Mutating a minibinder against a putative phage protein

The target was a putative phage protein from Pectinatus, or possibly one domain of it.

Target sequence: MIVEITETKTYLRVDGDYDDALIKGLMLAGQEICLGILRVEESEADAKNEQLRTAIFYAVSYLYEHREEADHAALVRTLKALLSSIRKEAF

Starting binder: SYKKELKKLLEELEELIKSVNDEDADELRGLFKAAEEILKNPKSDENEEAAKIIISLIQYYIREIKKSQ

Here is the predicted structure of the unmutated complex.
């Protein structure tokens, strides 16, 4: 995993453990969406890249807060914008 | 159950990955991995909420790919 659950919970402002399974699932979904956009596998990605980390946190936060009302197209557009500078740098 | 729905969607994803462009295929493979990780936890009501969100995402991607075909 590129991000860890403790730092993700800090980003979300979640203090307890009762949502840990949900948050871990969203971390995985957010990571895989972002890696898919970059067209890389986790082993190829720079886990220390702050823009990649920010995009993953954004995806988790969005899905955590908008579970029943998620605008998937808007989410994907935002992630592509956040990751576009990495694509210039990496490719 | 969410497990049956995810397994059904994974079958559909496998077929779509074979027929779409490389960019779409890479995005679908990511969602495939996320769904597989959910299914590895055989006994967790805690996974149901995450699974529903992932199901929604997969359904969104499938719909968008089908519109572009």
């Amino acid at each position: 995993m590129i991000v860890e659950i403790t730092e993700t919970k800090t980003y979300l402002r979640v203090d307890g453990d009762y949502d840990d399974a949900l948050i871990k699932g969203l971390m995985l979904a957010g990571q895989e969406i972002c890696l898919g956009i970059l067209r890389v596998e986790e082993s190829e990605a720079d886990a220390k890249n702050e823009q990649l980390r920010t995009a993953i946190f954004y995806a988790v936060s969005y899905l955590y807060e908008h579970r029943e009302e998620a605008d998937h197209a808007a989410l994907v557009r935002t992630l592509k914008a956040l990751l576009s500078s990495i694509r210039k740098e990496a490719f | 159950s969410y497990k049956k729905e995810l397994k059904k969607l994974l079958e559909e994803l496998e077929e779509l990955i074979k027929s779409v462009n490389d960019e779409d295929a890479d995005e679908l493979r990511g969602l495939f991995k996320a769904a597989e990780e959910i299914l590895k936890n055989p006994k967790s009501d805690e996974n149901e909420e995450a699974a529903k969100i992932i199901i929604s995402l997969i359904q969104y991607y499938i719909r968008e790919i089908k519109k572009s075909q």

Every structure here was predicted, and each verdict on binding was drawn from those predictions without any measurement.

The first trial was G30Y, in the binder's second helix, where the glycine only grazed target E32. The calculation strongly disfavored it. The binder could no longer be placed with confidence, perhaps because a rigid aromatic ring fitted poorly against this acidic patch.

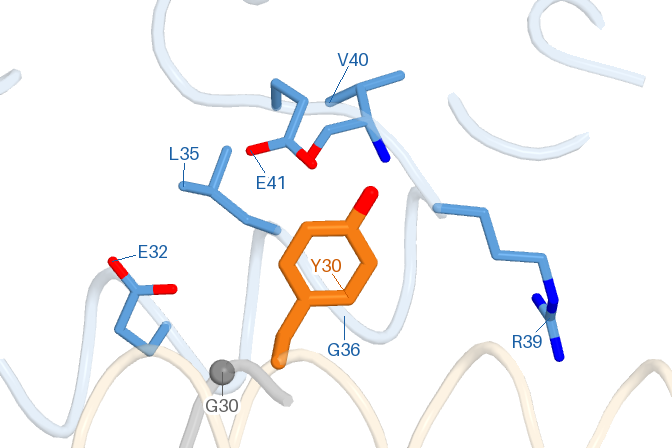
G30Y, with the old residue in gray, the new in orange and target residues, including E32, G36 and E41, in blue. Each close-up shows one of several predicted models, with close polar atoms joined by dashes; the discussion ignores those that don't recur across predictions.

Y61S, in the third helix, replaced a tyrosine that rested on target V76. This too was heavily disfavored. No reliable complex emerged, which suggested that serine was too small and polar to cover the valine.

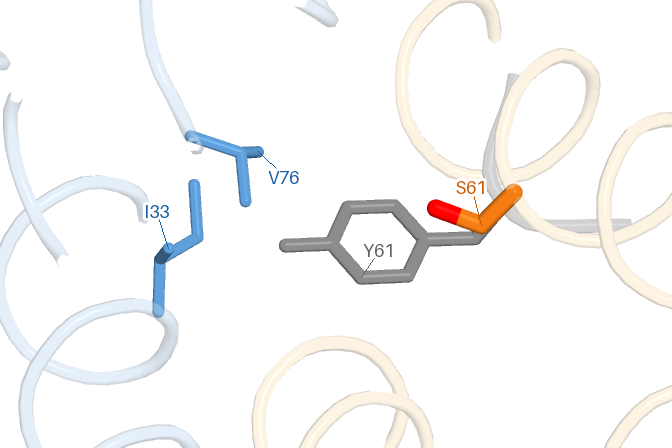
Y61S beside target I33 and V76.

S56M lengthened a serine that made glancing contact with target H72. The calculation disfavored the change. Methionine reached target E68, but a greasy chain against a charged residue was probably of little use.

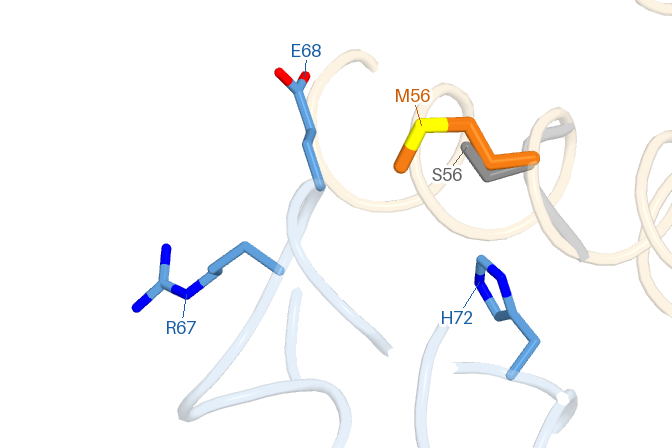
S56M with target R67, E68 and H72.

E46K reversed a charge early in the third helix, where the glutamate brushed target A21. It was disfavored. The lysine lay against target Y18 and A21, and these added contacts did not explain the loss.

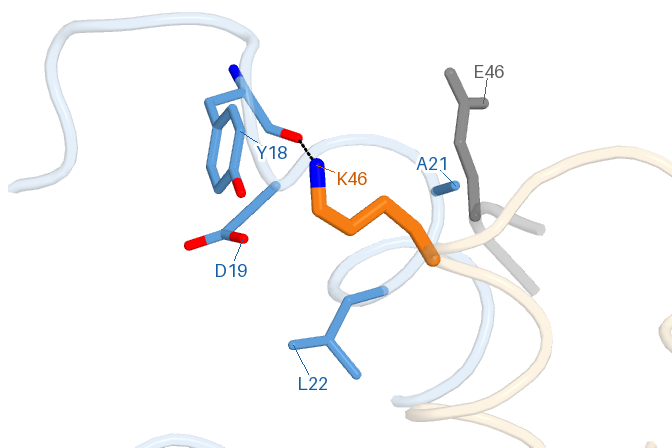
E46K near target Y18, D19, A21 and L22.

Next door, N47G removed a side chain that also just reached target A21. The parent was favored over it. Glycine kept no lasting contact with the target, and its flexibility may have loosened the helix.

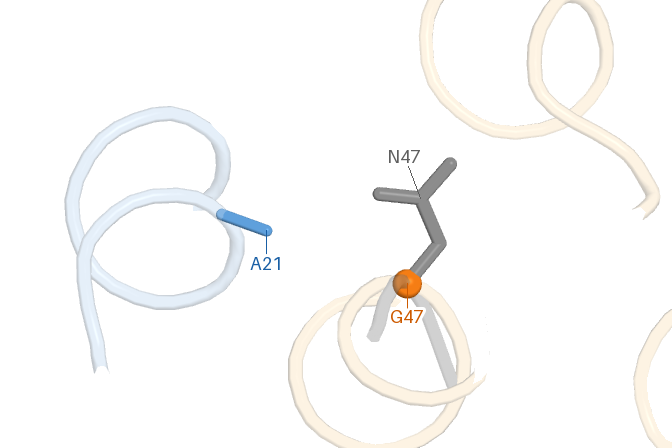
N47G beside target A21.

I53D put an acid in place of a third-helix isoleucine nestled among target L26, L63 and R67. It was disfavored by a wide margin, and no dependable binding mode remained. Even with an arginine nearby, burying a carboxylate against two leucines was probably too costly.

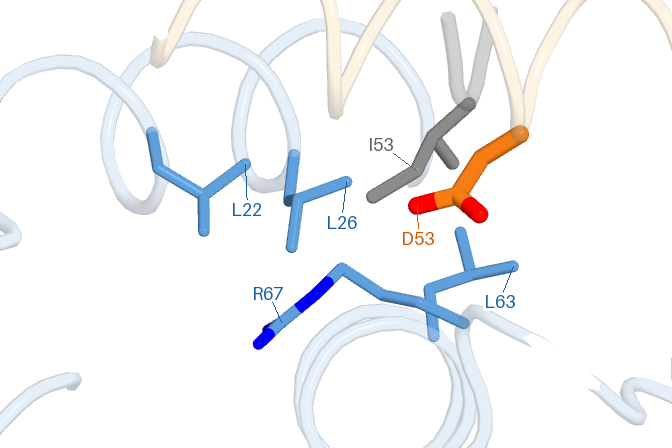
I53D among target L22, L26, L63 and R67.

I54D made the same substitution one residue along, where isoleucine sat on target A29. The calculation sharply disfavored it and gave no trustworthy placement. The alanine's small nonpolar surface presumably offered nothing to compensate a charge stripped of water.

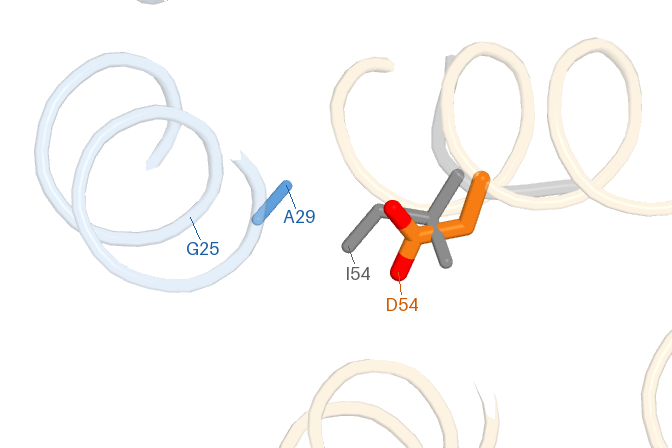
I54D opposite target G25 and A29.

With the starting design still the parent, D22Y changed a second-helix aspartate that skimmed target R39. The mutation was disfavored. Tyrosine found no steady partner on the target, and the contacts gave little further explanation.

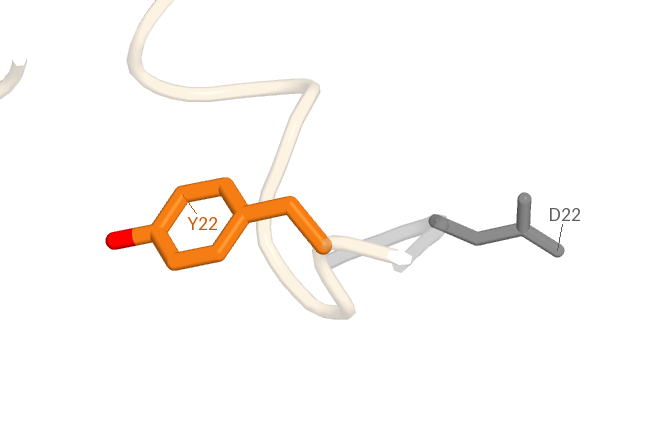
D22Y, with the old binder superimposed on the new pose and no target residue near enough to draw.

One turn along, D26F replaced an aspartate that leaned on target R39 and formed a salt bridge with it. The calculation favored this mutation, and it became the parent. The phenylalanine kept contact with R39 and spread onto target G36 and V40. Covering the helix end and adjoining loop with a flat ring was apparently worth more than the ion pair.

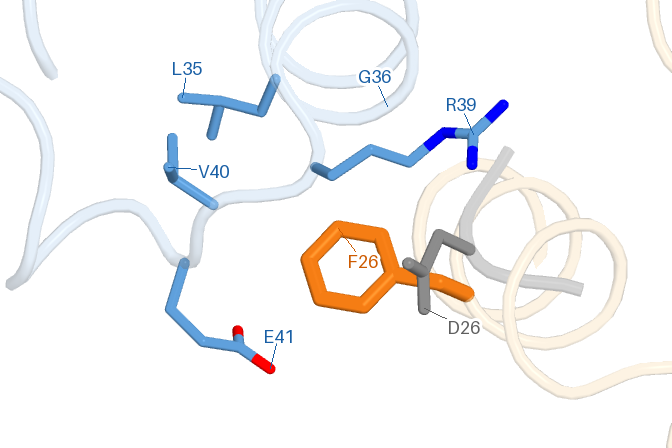
D26F with target G36, R39, V40 and their neighbors.

On that background, A50Q enlarged a third-helix alanine lying against target L22. It was strongly disfavored. Glutamine still met L22 and hydrogen-bonded to the backbone of target A21, but binder E49 left target L22, binder I54 left target A29, and binder K33 lost its salt bridge to target E41. The longer side chain probably wedged the surfaces apart.

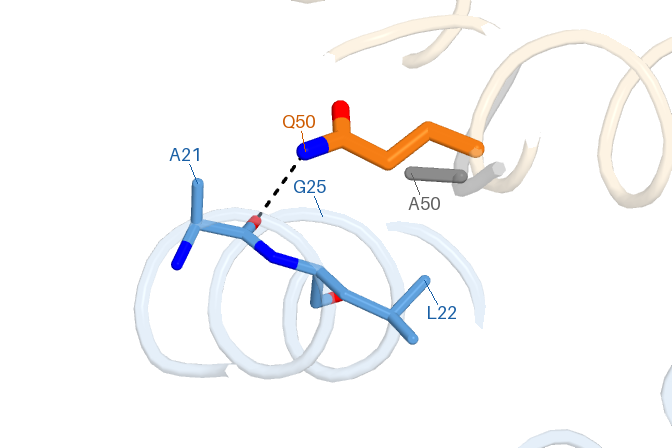
A50Q beside target A21, L22 and G25.

L31Y exchanged a second-helix leucine at the fringe of target E32 and I33. The calculation greatly favored the parent. Tyrosine did settle against I33, so the contacts alone did not account for this; it may have disturbed the binder's own packing.

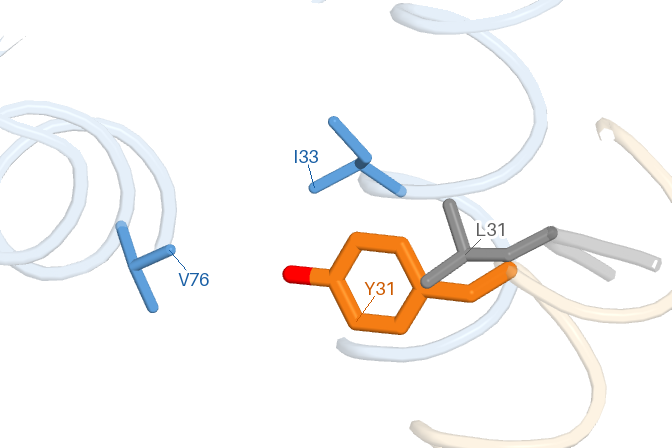
L31Y near target I33 and V76.

A34R placed a long, charged side chain where a second-helix alanine met target L28. This was heavily disfavored. Arginine retained that contact, but binder E37, A50 and I54 came away from target L28, L22 and A29, respectively. As at binder position 50, there seemed to be too little room.

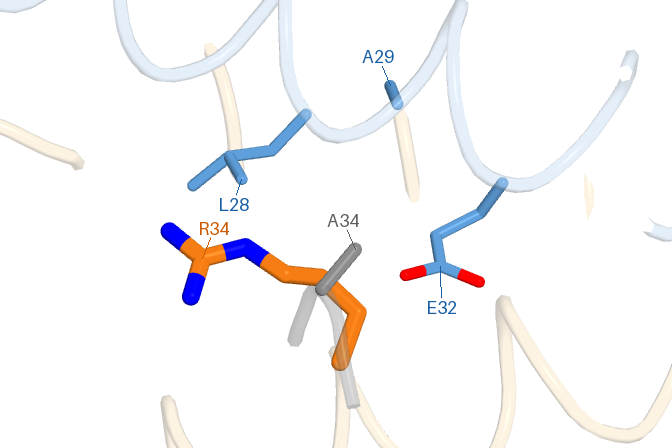
A34R with target L28, A29 and E32.

I53L swapped the isoleucine touching target L26, L63 and R67 for its isomer. The swap was disfavored. Leucine held L26 and R67 but missed L63, and the bridge from binder K33 to target E41 disappeared. Taken with the larger penalty for aspartate, this suggested that the site needed a nonpolar side chain and also discriminated by shape.

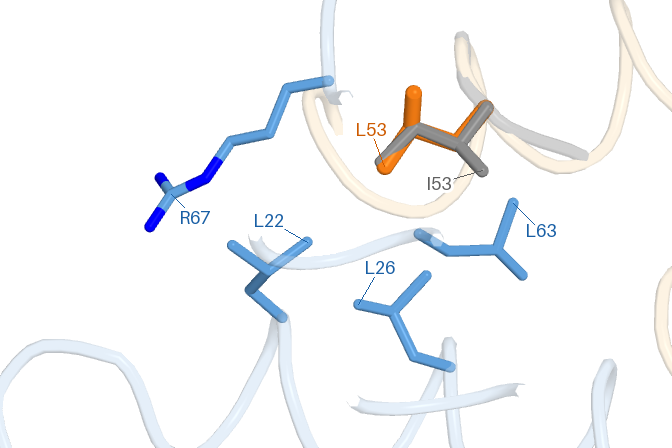
I53L among target L22, L26, L63 and R67.

Y60L replaced a third-helix tyrosine lying across target H72 and A73. The calculation strongly disfavored it, leaving the binder's position uncertain. Leucine likely lacked the reach and flat face that tyrosine presented to the histidine.

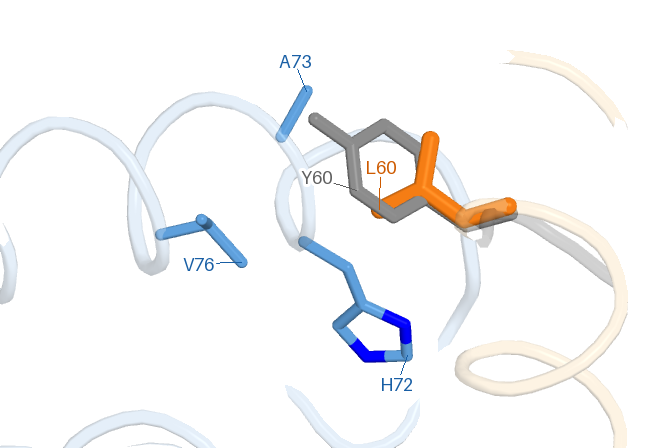
Y60L beside target H72, A73 and V76.

G30R returned to the glycine that grazed target E32. Arginine was favored and joined D26F in the parent. It lay along target E32 and G36 and formed salt bridges with target E32 and E41. Binder K33 also settled against E32 and shifted its bridge from target E41 to E42. The position evidently had room for a large residue, and arginine probably succeeded where tyrosine had not because it could bend and complement the acids.

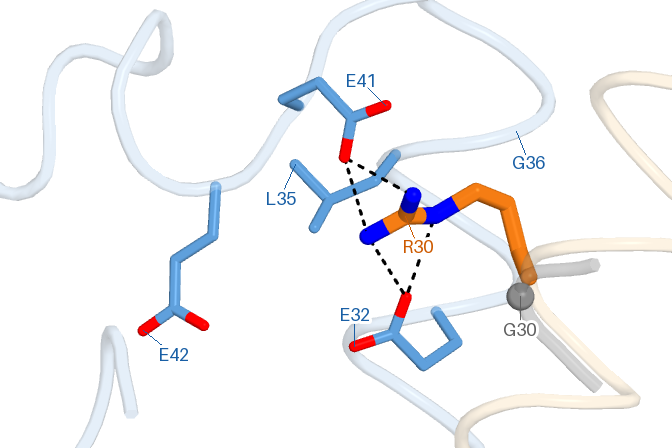
G30R with target E32, L35, G36, E41 and E42.

E27I made a hydrophobic residue of the second-helix glutamate resting on target G36. It was disfavored relative to the new parent. Isoleucine touched the same glycine and added nothing, so the contacts left the cause open.

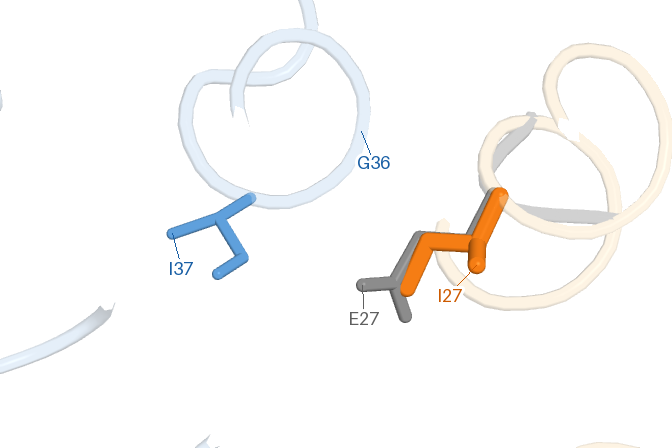
E27I opposite target G36 and I37.

S56N revisited the serine at the edge of target H72. The calculation was essentially indifferent, and serine was retained. Asparagine only brushed target R67 and H72. Set beside methionine, it suggested that small polar residues suited this position better than a long nonpolar one.

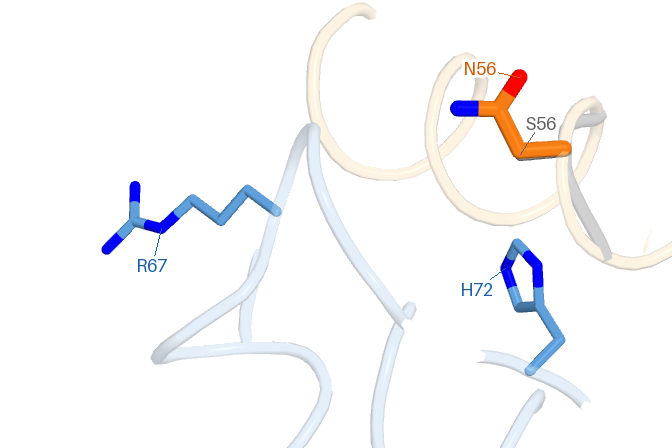
S56N near target R67 and H72.

N41Q added a methylene to a binder loop residue that had no persistent contact with the target. It was favored and was kept. Glutamine made no steady contact either, but binder I38 now met target G25, and binder E46 moved against target D19 despite their like charges. Binder R30 lost its bridge to target E41, while binder A50 and I54 lost their contacts with target L22 and A29. The loop may have altered how the helices sat, though this mixed exchange did not clearly explain the gain.

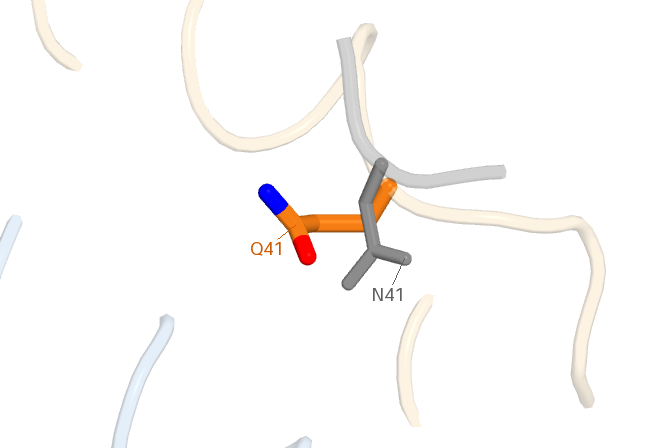
N41Q, with no target residue close enough to be shown.

The best design was therefore D26F/G30R/N41Q, which the calculation strongly favored over the start and placed on the target with confidence.

Final binder: SYKKELKKLLEELEELIKSVNDEDAFELRRLFKAAEEILKQPKSDENEEAAKIIISLIQYYIREIKKSQ

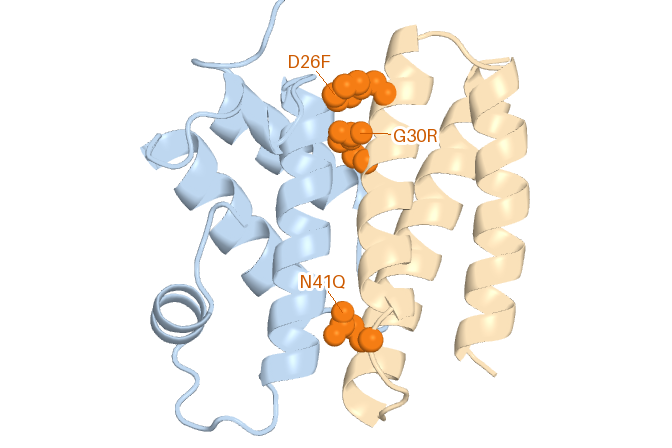
The final complex, with the target in pale blue, the binder in pale orange and the D26F/G30R/N41Q side chains as orange spheres.

Overall, the predictions favored a binder with a hydrophobic face on its third helix: isoleucine at 53 against target L26, L63 and R67, and tyrosines at 60 and 61 over target H72, A73 and V76. Binder L57 lay between them on target I33, L63 and H72, but was never varied. On the second helix, they favored an aromatic ring at 26 over target G36 and the R39 to E41 loop, and a flexible positive residue at 30, which together with binder K33 paired with the target's acidic E32 and E42. Glutamine was preferred at binder loop position 41, for unclear reasons, and a small polar residue sufficed at 56.

The predictions argued against acids at binder positions 53 and 54, long side chains in place of the alanines at 34 and 50, tyrosine at 30 or 31, and removal of either ring at 60 or 61. Extra contacts alone did not make a design favored, particularly when they came at the cost of packing elsewhere.